# Mutating a nanobody against a clostridial DUF1330 protein

The target is a DUF1330 domain-containing protein from Clostridia.

Target sequence: MEVDVLSLDINVEEFRKFKKSEDQGPVVMLNLLKFKPDGGAQRYGRYASQVEKMVTDRGGKTVYAGLAGELLTGSEEWDAVLLVRYPSRQAFLDMIKSAEYQKAHKDREAALERAVLYETRPGDLRSMGV

Starting nanobody, numbered sequentially: QVQLVESGGGLVQAGGSLRLSCTASGYPFRLLTMAWYRQAPGKERELVAAIGRRGSTKYADSVKGRFTISRDNTKNTVSLQMDSLKPEDTAVYYCNAELFSFSNFRVTNFWGQGTQVTVSS

The predicted pose of the binder on its target:
Amino acid sequence: MEVDVLSLDINVEEFRKFKKSEDQGPVVMLNLLKFKPDGGAQRYGRYASQVEKMVTDRGGKTVYAGLAGELLTGSEEWDAVLLVRYPSRQAFLDMIKSAEYQKAHKDREAALERAVLYETRPGDLRSMGV
Amino acid sequence: QVQLVESGGGLVQAGGSLRLSCTASGYPFRLLTMAWYRQAPGKERELVAAIGRRGSTKYADSVKGRFTISRDNTKNTVSLQMDSLKPEDTAVYYCNAELFSFSNFRVTNFWGQGTQVTVSS
Repeated sequence: MEVDVLSLDINVEEFRKFKKSEDQGPVVMLNLLKFKPDGGAQRYGRYASQVEKMVTDRGGKTVYAGLAGELLTGSEEWDAVLLVRYPSRQAFLDMIKSAEYQKAHKDREAALERAVLYETRPGDLRSMGV
Repeated sequence: QVQLVESGGGLVQAGGSLRLSCTASGYPFRLLTMAWYRQAPGKERELVAAIGRRGSTKYADSVKGRFTISRDNTKNTVSLQMDSLKPEDTAVYYCNAELFSFSNFRVTNFWGQGTQVTVSS
């Protein structure tokens, strides 16, 4: 059930490791998005506007969003980059299993030609001189 | 403000070909999703073909295999090659650009003035 919500192309072993992690700290989810050209961005907008409250209700926040510009190196082309912070892995898991998210996720599936969702652990920006 | 200028419409006999072109200005072209729509007399405007920022395409079923959409990001142009034209393809063809904004999660659409394509039997 939780696997179905995320995507048909979920990495099952990676998801299992994510769920079993004892790290209670915040996570930042990297989203790389490629919109379907026939209205995909509009459908993604409907999804995102619904999910924004679901994220903030669970203590999360979008910390970066941008349209991809020039691909200066590499070969993987994307339309947009989105970084969403959750206070814990459990906050993310609680969101994706909710009935309200499962309904909204259909618009995400209809919007995207392909996507990446990558879990990251936030670094200590103070040590980076910012 | 995105401005779109179409060219290449005209009168052609059934079975013939036309190439439509649209030049965009006023915004970085590489950030726009581009499309061609058409509207025949008495009908609603319909999607003909769309092309994403990175070149993925979608076609209406009625034109698959006959029409080809392409974009040239160095010339800020989107083109529609129309082959094996039929009288049913007669319509005004409109260039469309889409710009998505994360600020409000909305798409803004920009339209050209349209170019007439007439296919005679």

All structures and binding effects here are computed predictions rather than measurements.

## Round 1: Leu102, Arg103, Tyr105 and Gln109

Placing leucine in place of Phe102, arginine in place of Ser103, tyrosine in place of Phe105 and glutamine in place of Asn109, all in the binder's CDR3, renders it more potent in the prediction.

Leu102 keeps the target's Ala65 and Gly66 and trades Ala80 for Leu67, a natural hydrophobic partner. Tyr105 still lies against the target helix at Gly45 and Ala48, but leaves Ser49 and Glu52. Positions 103 and 109 make no lasting contact before or after, and the binder's Arg54 loses a backbone hydrogen bond to target Trp78. No single mutation can take the credit, and all four enter the parent sequence.

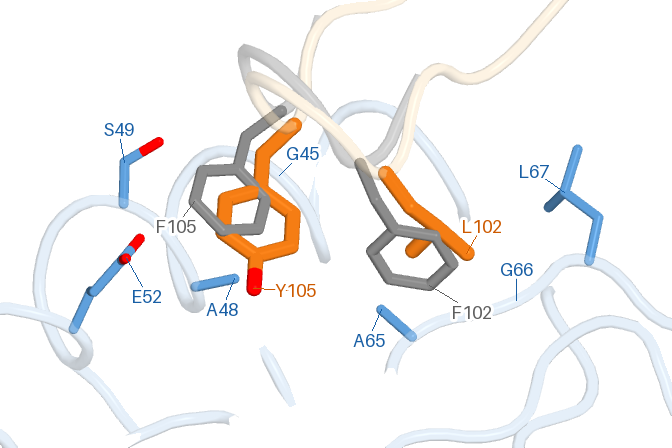
Leu102 and Tyr105 near target Gly45, Ala48 and Ala65 to Leu67, with old side chains gray, new ones orange and target residues blue. Each close-up shows one of several predicted models, with close polar atoms joined by dashes; a bond that most other predictions lack is treated as absent in the text.

## Round 2: Val33, Phe102, Phe105 and Asn109

Valine in place of Thr33, phenylalanine in place of both Leu102 and Tyr105, and asparagine in place of Gln109 leave the modelled hold much looser than the parent's.

In CDR1, Val33 meets target Pro37 as threonine does. Phe102 adds target Ala80, Phe105 adds Ser49, and Asn109 stays clear of the target, while the binder's Phe100 loses target Phe35. Extra contacts need not make a better design, and the parent stands.

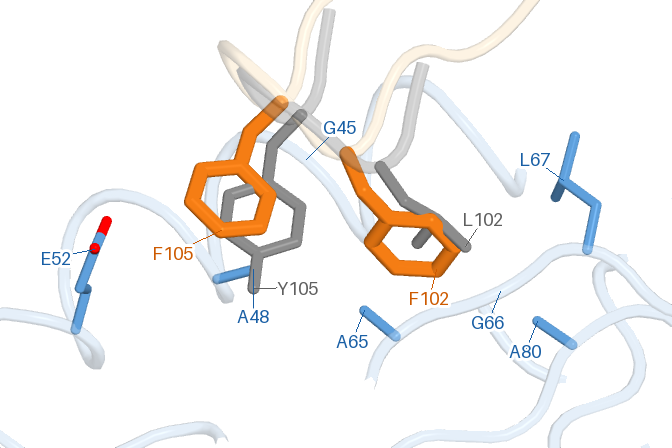
Phe102 and Phe105 with target Gly45, Ala48, Leu67 and Ala80.

## Round 3: Ser54

When introduced into CDR2, serine in place of Arg54 improves predicted binding.

Arginine hydrogen-bonds to the backbone of target Gly69 and rests against Glu77. Serine still touches Glu77 and now hydrogen-bonds to both it and target Lys34. A short hydroxyl side chain probably suits this pair of opposite charges better than a long cation does. Ser54 joins the parent sequence.

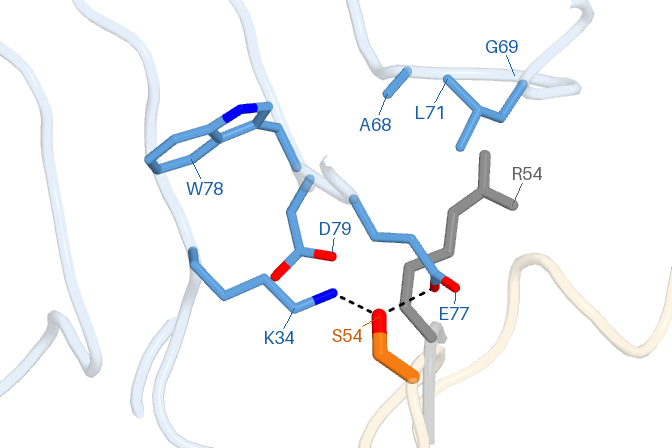
Serine in place of Arg54 near target Lys34, Gly69 and Glu77.

## Round 4: Asp102

Aspartate in place of Leu102 gives a predicted affinity that is severely compromised.

Leucine covers target Ala65, Gly66 and Leu67, whereas the mutant cannot be placed reliably on the target. A carboxylate would presumably shed water here without gaining a compensating partner. Leu102 stays.

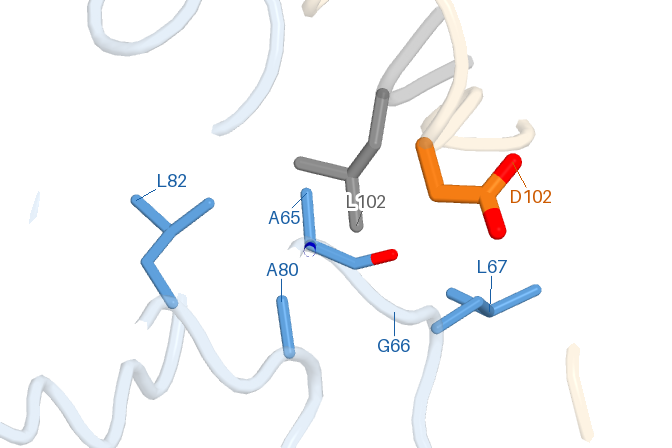
Aspartate in place of Leu102 beside target Ala65, Gly66 and Leu67.

## Round 5: Ile33

Isoleucine in place of Thr33 appears to impair predicted binding greatly.

Both side chains touch target Pro37, so the contacts do not explain the result. Valine, in round 2, also lacks threonine's hydroxyl, which hints that this group matters. Thr33 is retained.

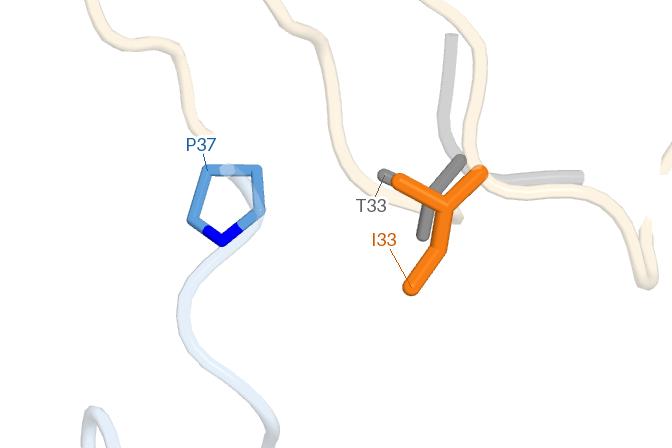
Isoleucine in place of Thr33 next to target Pro37.

## Round 6: Tyr31

The form with tyrosine in place of Leu31 is predicted to perform better than the parent sequence.

This CDR1 leucine only grazes target Ala68 and Gly69, while tyrosine settles against Leu67 and Gly69. Glycine leaves its backbone exposed, and a broad, flat ring plausibly covers it more fully. Tyr31 is carried forward.

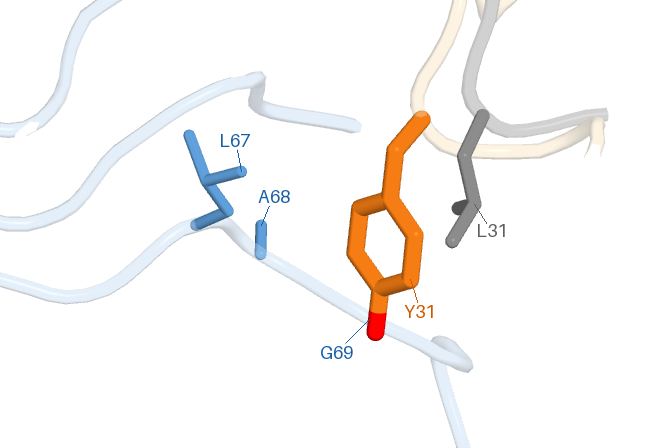
Tyrosine in place of Leu31 with target Leu67, Ala68 and Gly69.

## Round 7: Val50, Arg54, Tyr100 and Trp105

Valine in place of Ala50, arginine in place of Ser54, tyrosine in place of Phe100 and tryptophan in place of Tyr105 render the binder far less potent in the model.

Trp105 adds target Tyr44, Leu82 and a hydrogen bond to Glu52. Val50 extends from target Pro37 to Asp38, which also gains a salt bridge with the binder's Lys58. However, Tyr100 loses target Gly45, and Arg54 trades serine's hydrogen bonds for the one to target Gly69. The binder's Thr33 and Ser56 also lose target Pro37 and Glu113, respectively. Round 3 makes Arg54 a likely contributor, and none of these mutations is kept.

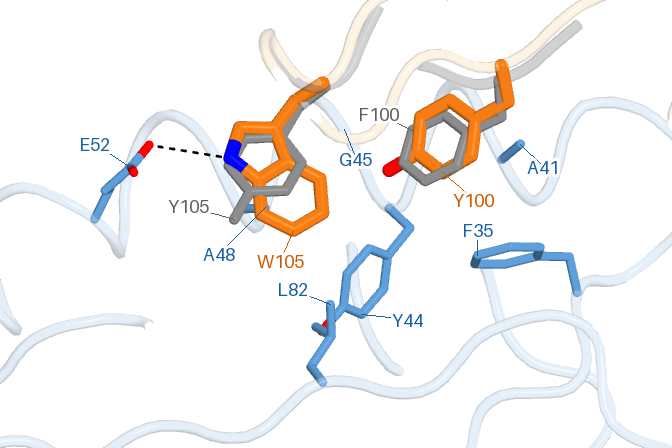
Tyr100 and Trp105 among target Phe35, Tyr44, Gly45, Glu52 and Leu82.

## Round 8: Ile30, Asn52, Phe102 and Arg105

Isoleucine in place of Arg30, asparagine in place of Gly52, phenylalanine in place of Leu102 and arginine in place of Tyr105 leave the computed hold far looser.

No dependable binding arrangement emerges. Isoleucine cannot reproduce Arg30's salt bridge to target Glu70, and asparagine adds bulk where glycine skims target Pro37. Both CDR3 mutations alter residues that cover nonpolar surface. The causes cannot be separated, and the parent remains.

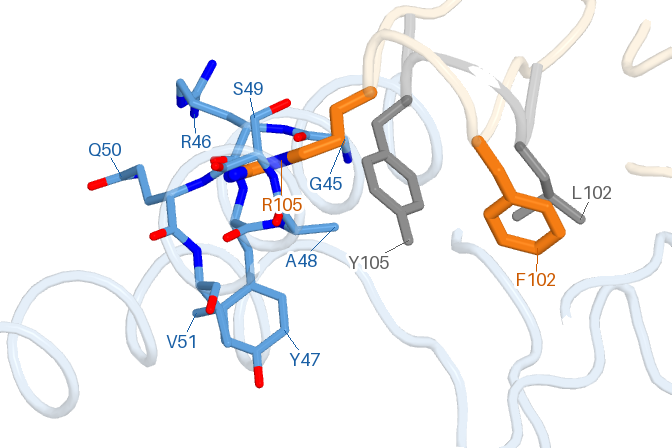
Phe102 and Arg105, with the variant overlaid on the earlier design's pose, and target Gly45 to Val51.

## Round 9: Met50

When introduced into CDR2, methionine in place of Ala50 strongly impairs predicted binding.

Methionine reaches beyond target Pro37 to Asp38. The binder's Lys58 gains a salt bridge to Asp38 and its Ser56 touches Pro37, but its Thr33 loses Pro37 and its Ser54 loses the hydrogen bond to target Glu77. Thr33 loses the same contact in round 7, suggesting that bulk at position 50 displaces neighbouring contacts. Alanine stays.

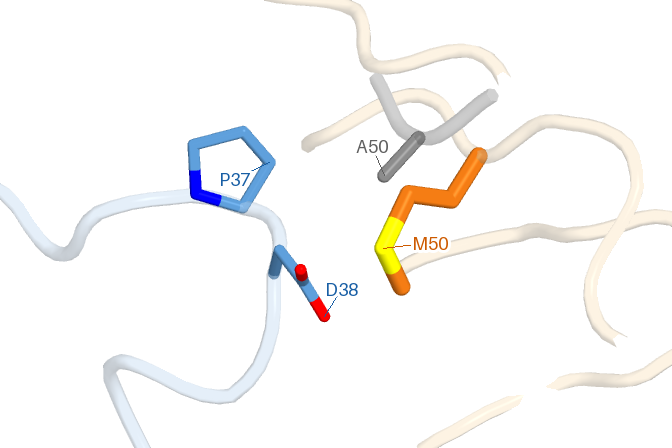
Methionine in place of Ala50 beside target Pro37 and Asp38.

## Round 10: Asn52, Ala56, Ile58 and Asn105

Asparagine in place of both Gly52 and Tyr105, alanine in place of Ser56 and isoleucine in place of Lys58 give an expected affinity that is badly compromised.

The model finds no convincing complex. The binder gives up the hydroxyl that bonds to target Glu113, the lysine beside Asp38 and the ring over Gly45 and Ala48, and it may crowd Pro37. Any of these could contribute, and the parent is unchanged.

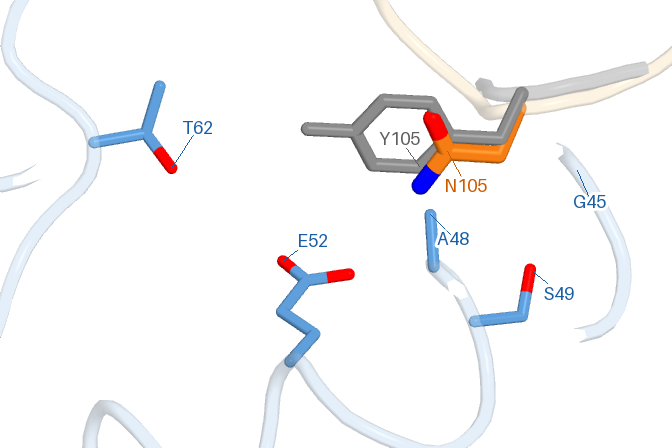
Asparagine in place of Tyr105 near target Gly45, Ala48 and Glu52.

## Round 11: Ala30, Leu31, Leu58 and Ile102

Alanine in place of Arg30, leucine in place of both Tyr31 and Lys58, and isoleucine in place of Leu102 appear to impair modelled binding sharply.

The binder's placement becomes uncertain. It loses the positive charges facing target Glu70 and Asp38, while both side chains that meet target Leu67 change shape. Only the return to Leu31 has separate evidence against it, from round 6. The parent is retained.

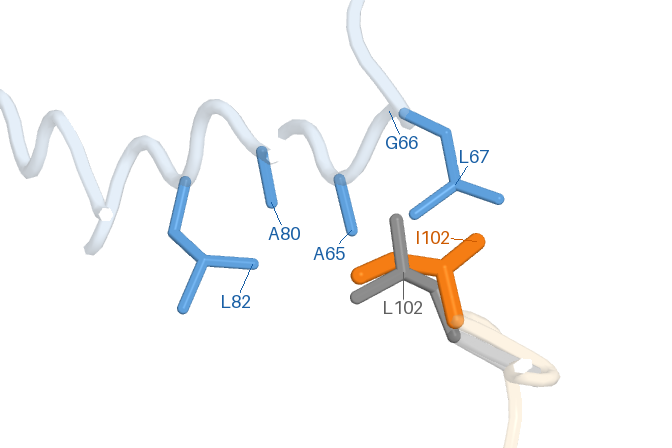
Isoleucine in place of Leu102 with target Ala65, Gly66 and Leu67.

## Round 12: Asn53

The form with asparagine in place of Arg53 performs far worse than the parent in the prediction.

This CDR2 arginine forms a salt bridge with target Asp79 and hydrogen-bonds to the backbones of Ala68 and Asp79. Asparagine, shorter and neutral, scarcely reaches Asp79. The binder's Ser56 gains target Pro37, but its Ser54 loses the hydrogen bond to Glu77. Arginine's reach and charge probably both matter, and it stays.

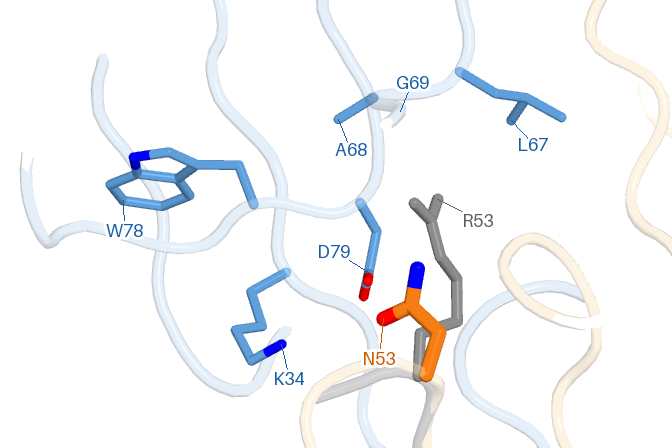
Asparagine in place of Arg53 near target Ala68 and Asp79.

## Round 13: Thr100

Threonine in place of Phe100 is predicted to render the binder much less potent.

The phenyl ring spans target Phe35, Ala41 and Gly45, but with threonine no trustworthy complex forms in the model. Either lost size or added polarity could be responsible. Phe100 remains.

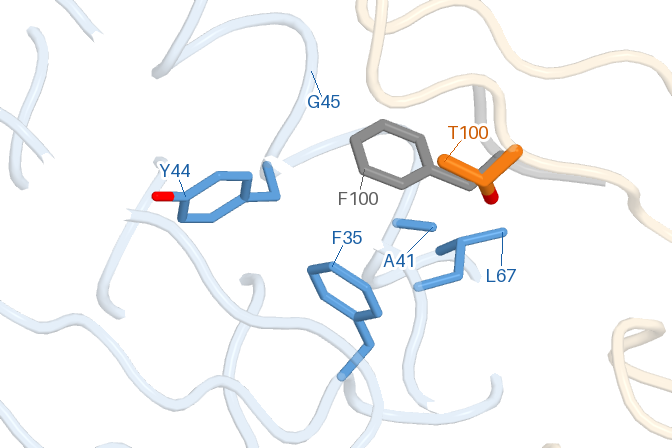
Threonine in place of Phe100 near target Phe35, Ala41 and Gly45.

## Round 14: Val100

Valine in place of Phe100 leaves the predicted hold much looser than the parent's.

Again the binder has no reliable placement. Valine resembles threonine in shape but is nonpolar, so hydrophobicity alone seems insufficient, and the ring's size and shape probably matter. The parent keeps phenylalanine.

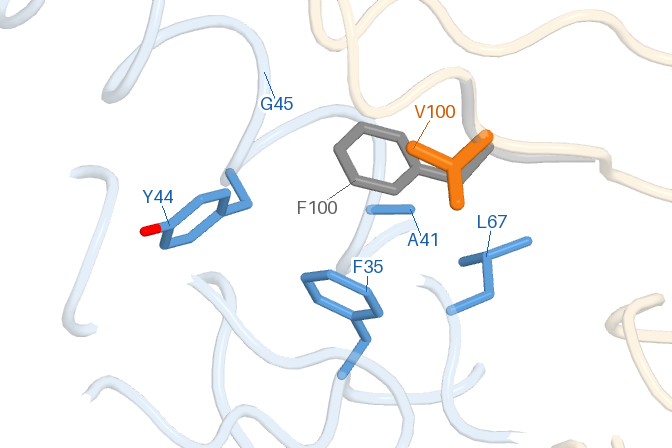
Valine in place of Phe100 near target Phe35, Ala41 and Gly45.

## Round 15: Leu31, Tyr54, Phe102 and Ser103

When introduced together, leucine in place of Tyr31, tyrosine in place of Ser54, phenylalanine in place of Leu102 and serine in place of Arg103 impair predicted binding.

Leu31 loses target Leu67. Tyr54 leans on target Glu77 and Trp78 without serine's hydrogen bonds, Phe102 adds Ala80, and position 103 remains uninvolved. The binder's Arg53 gains contacts with target Ala68 and Gly69, and its Tyr105 bonds to Glu52. As in round 2, Phe102 coincides with the binder's Phe100 losing target Phe35, so the two rings may compete for space. The parent stands.

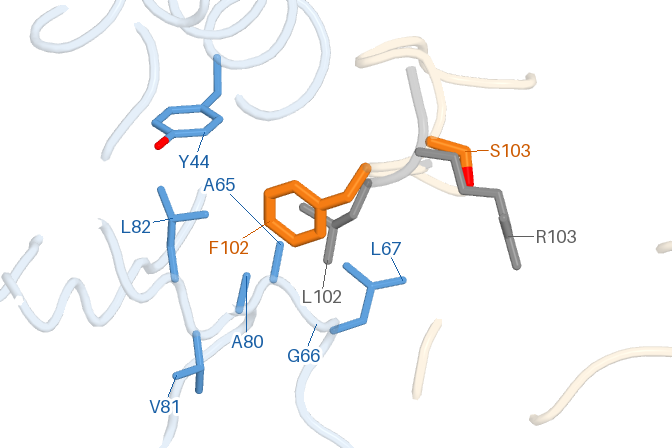
Phe102 and Ser103 with target Ala65 to Leu67 and Ala80.

## Round 16: Arg105

Arginine in place of Tyr105 gives a computed affinity that is heavily compromised.

Arginine keeps target Gly45 and Ala48, hydrogen-bonds to Ser49 and forms a salt bridge with Glu52. Meanwhile, the binder's Arg53 loses its salt bridge to target Asp79. The new ion pair may come at the expense of a more valuable one. Tyr105 stays.

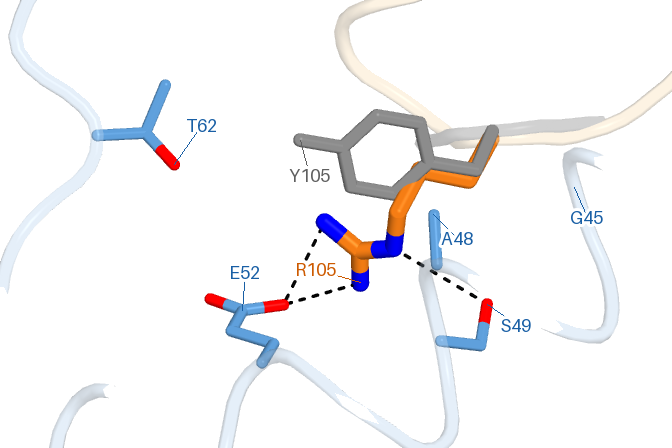
Arginine in place of Tyr105 with target Gly45, Ala48, Ser49 and Glu52.

## The final design

The best design is the round 6 sequence, carrying Tyr31, Ser54, Leu102, Arg103, Tyr105 and Gln109. It is predicted to bind far better than the starting nanobody, with moderate confidence in the modelled interface.

Final sequence: QVQLVESGGGLVQAGGSLRLSCTASGYPFRYLTMAWYRQAPGKERELVAAIGRSGSTKYADSVKGRFTISRDNTKNTVSLQMDSLKPEDTAVYYCNAELFSLRNYRVTQFWGQGTQVTVSS

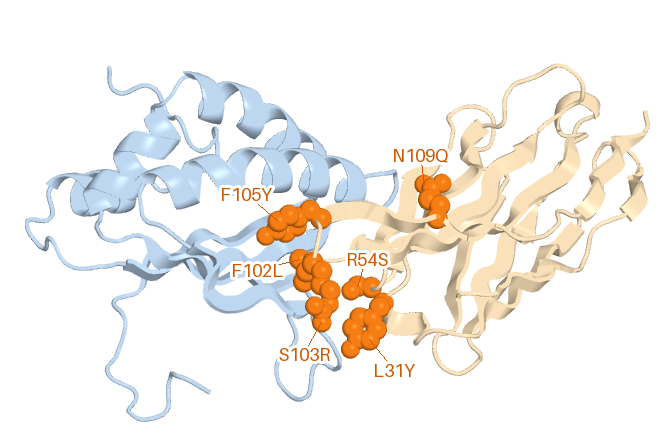
The final complex, with the target pale blue, the binder pale orange and side chains that differ from the start as orange spheres.

## What this target wants

The predictions favor close-fitting cover for the target's nonpolar surface. The binder's Phe100 spans target Phe35, Ala41 and Gly45, its Tyr105 covers Gly45 and Ala48, and its Leu102 and Tyr31 share Leu67. Binder Val107, never varied, meets target Ala41 and Gln42.

Among polar contacts, they favor binder Arg53 against target Asp79 and a small hydroxyl at position 54 for target Lys34 and Glu77. Binder Arg30, Ser56 and Lys58 meet target Glu70, Glu113 and Asp38, respectively, although none is tested alone.

Around target Pro37, the predictions favor keeping the binder's Thr33 and Ala50 over bulkier hydrophobic residues. They disfavor shrinking Phe100, shortening and neutralizing Arg53, and placing aspartate at 102 or arginine at 105, even when a new salt bridge results.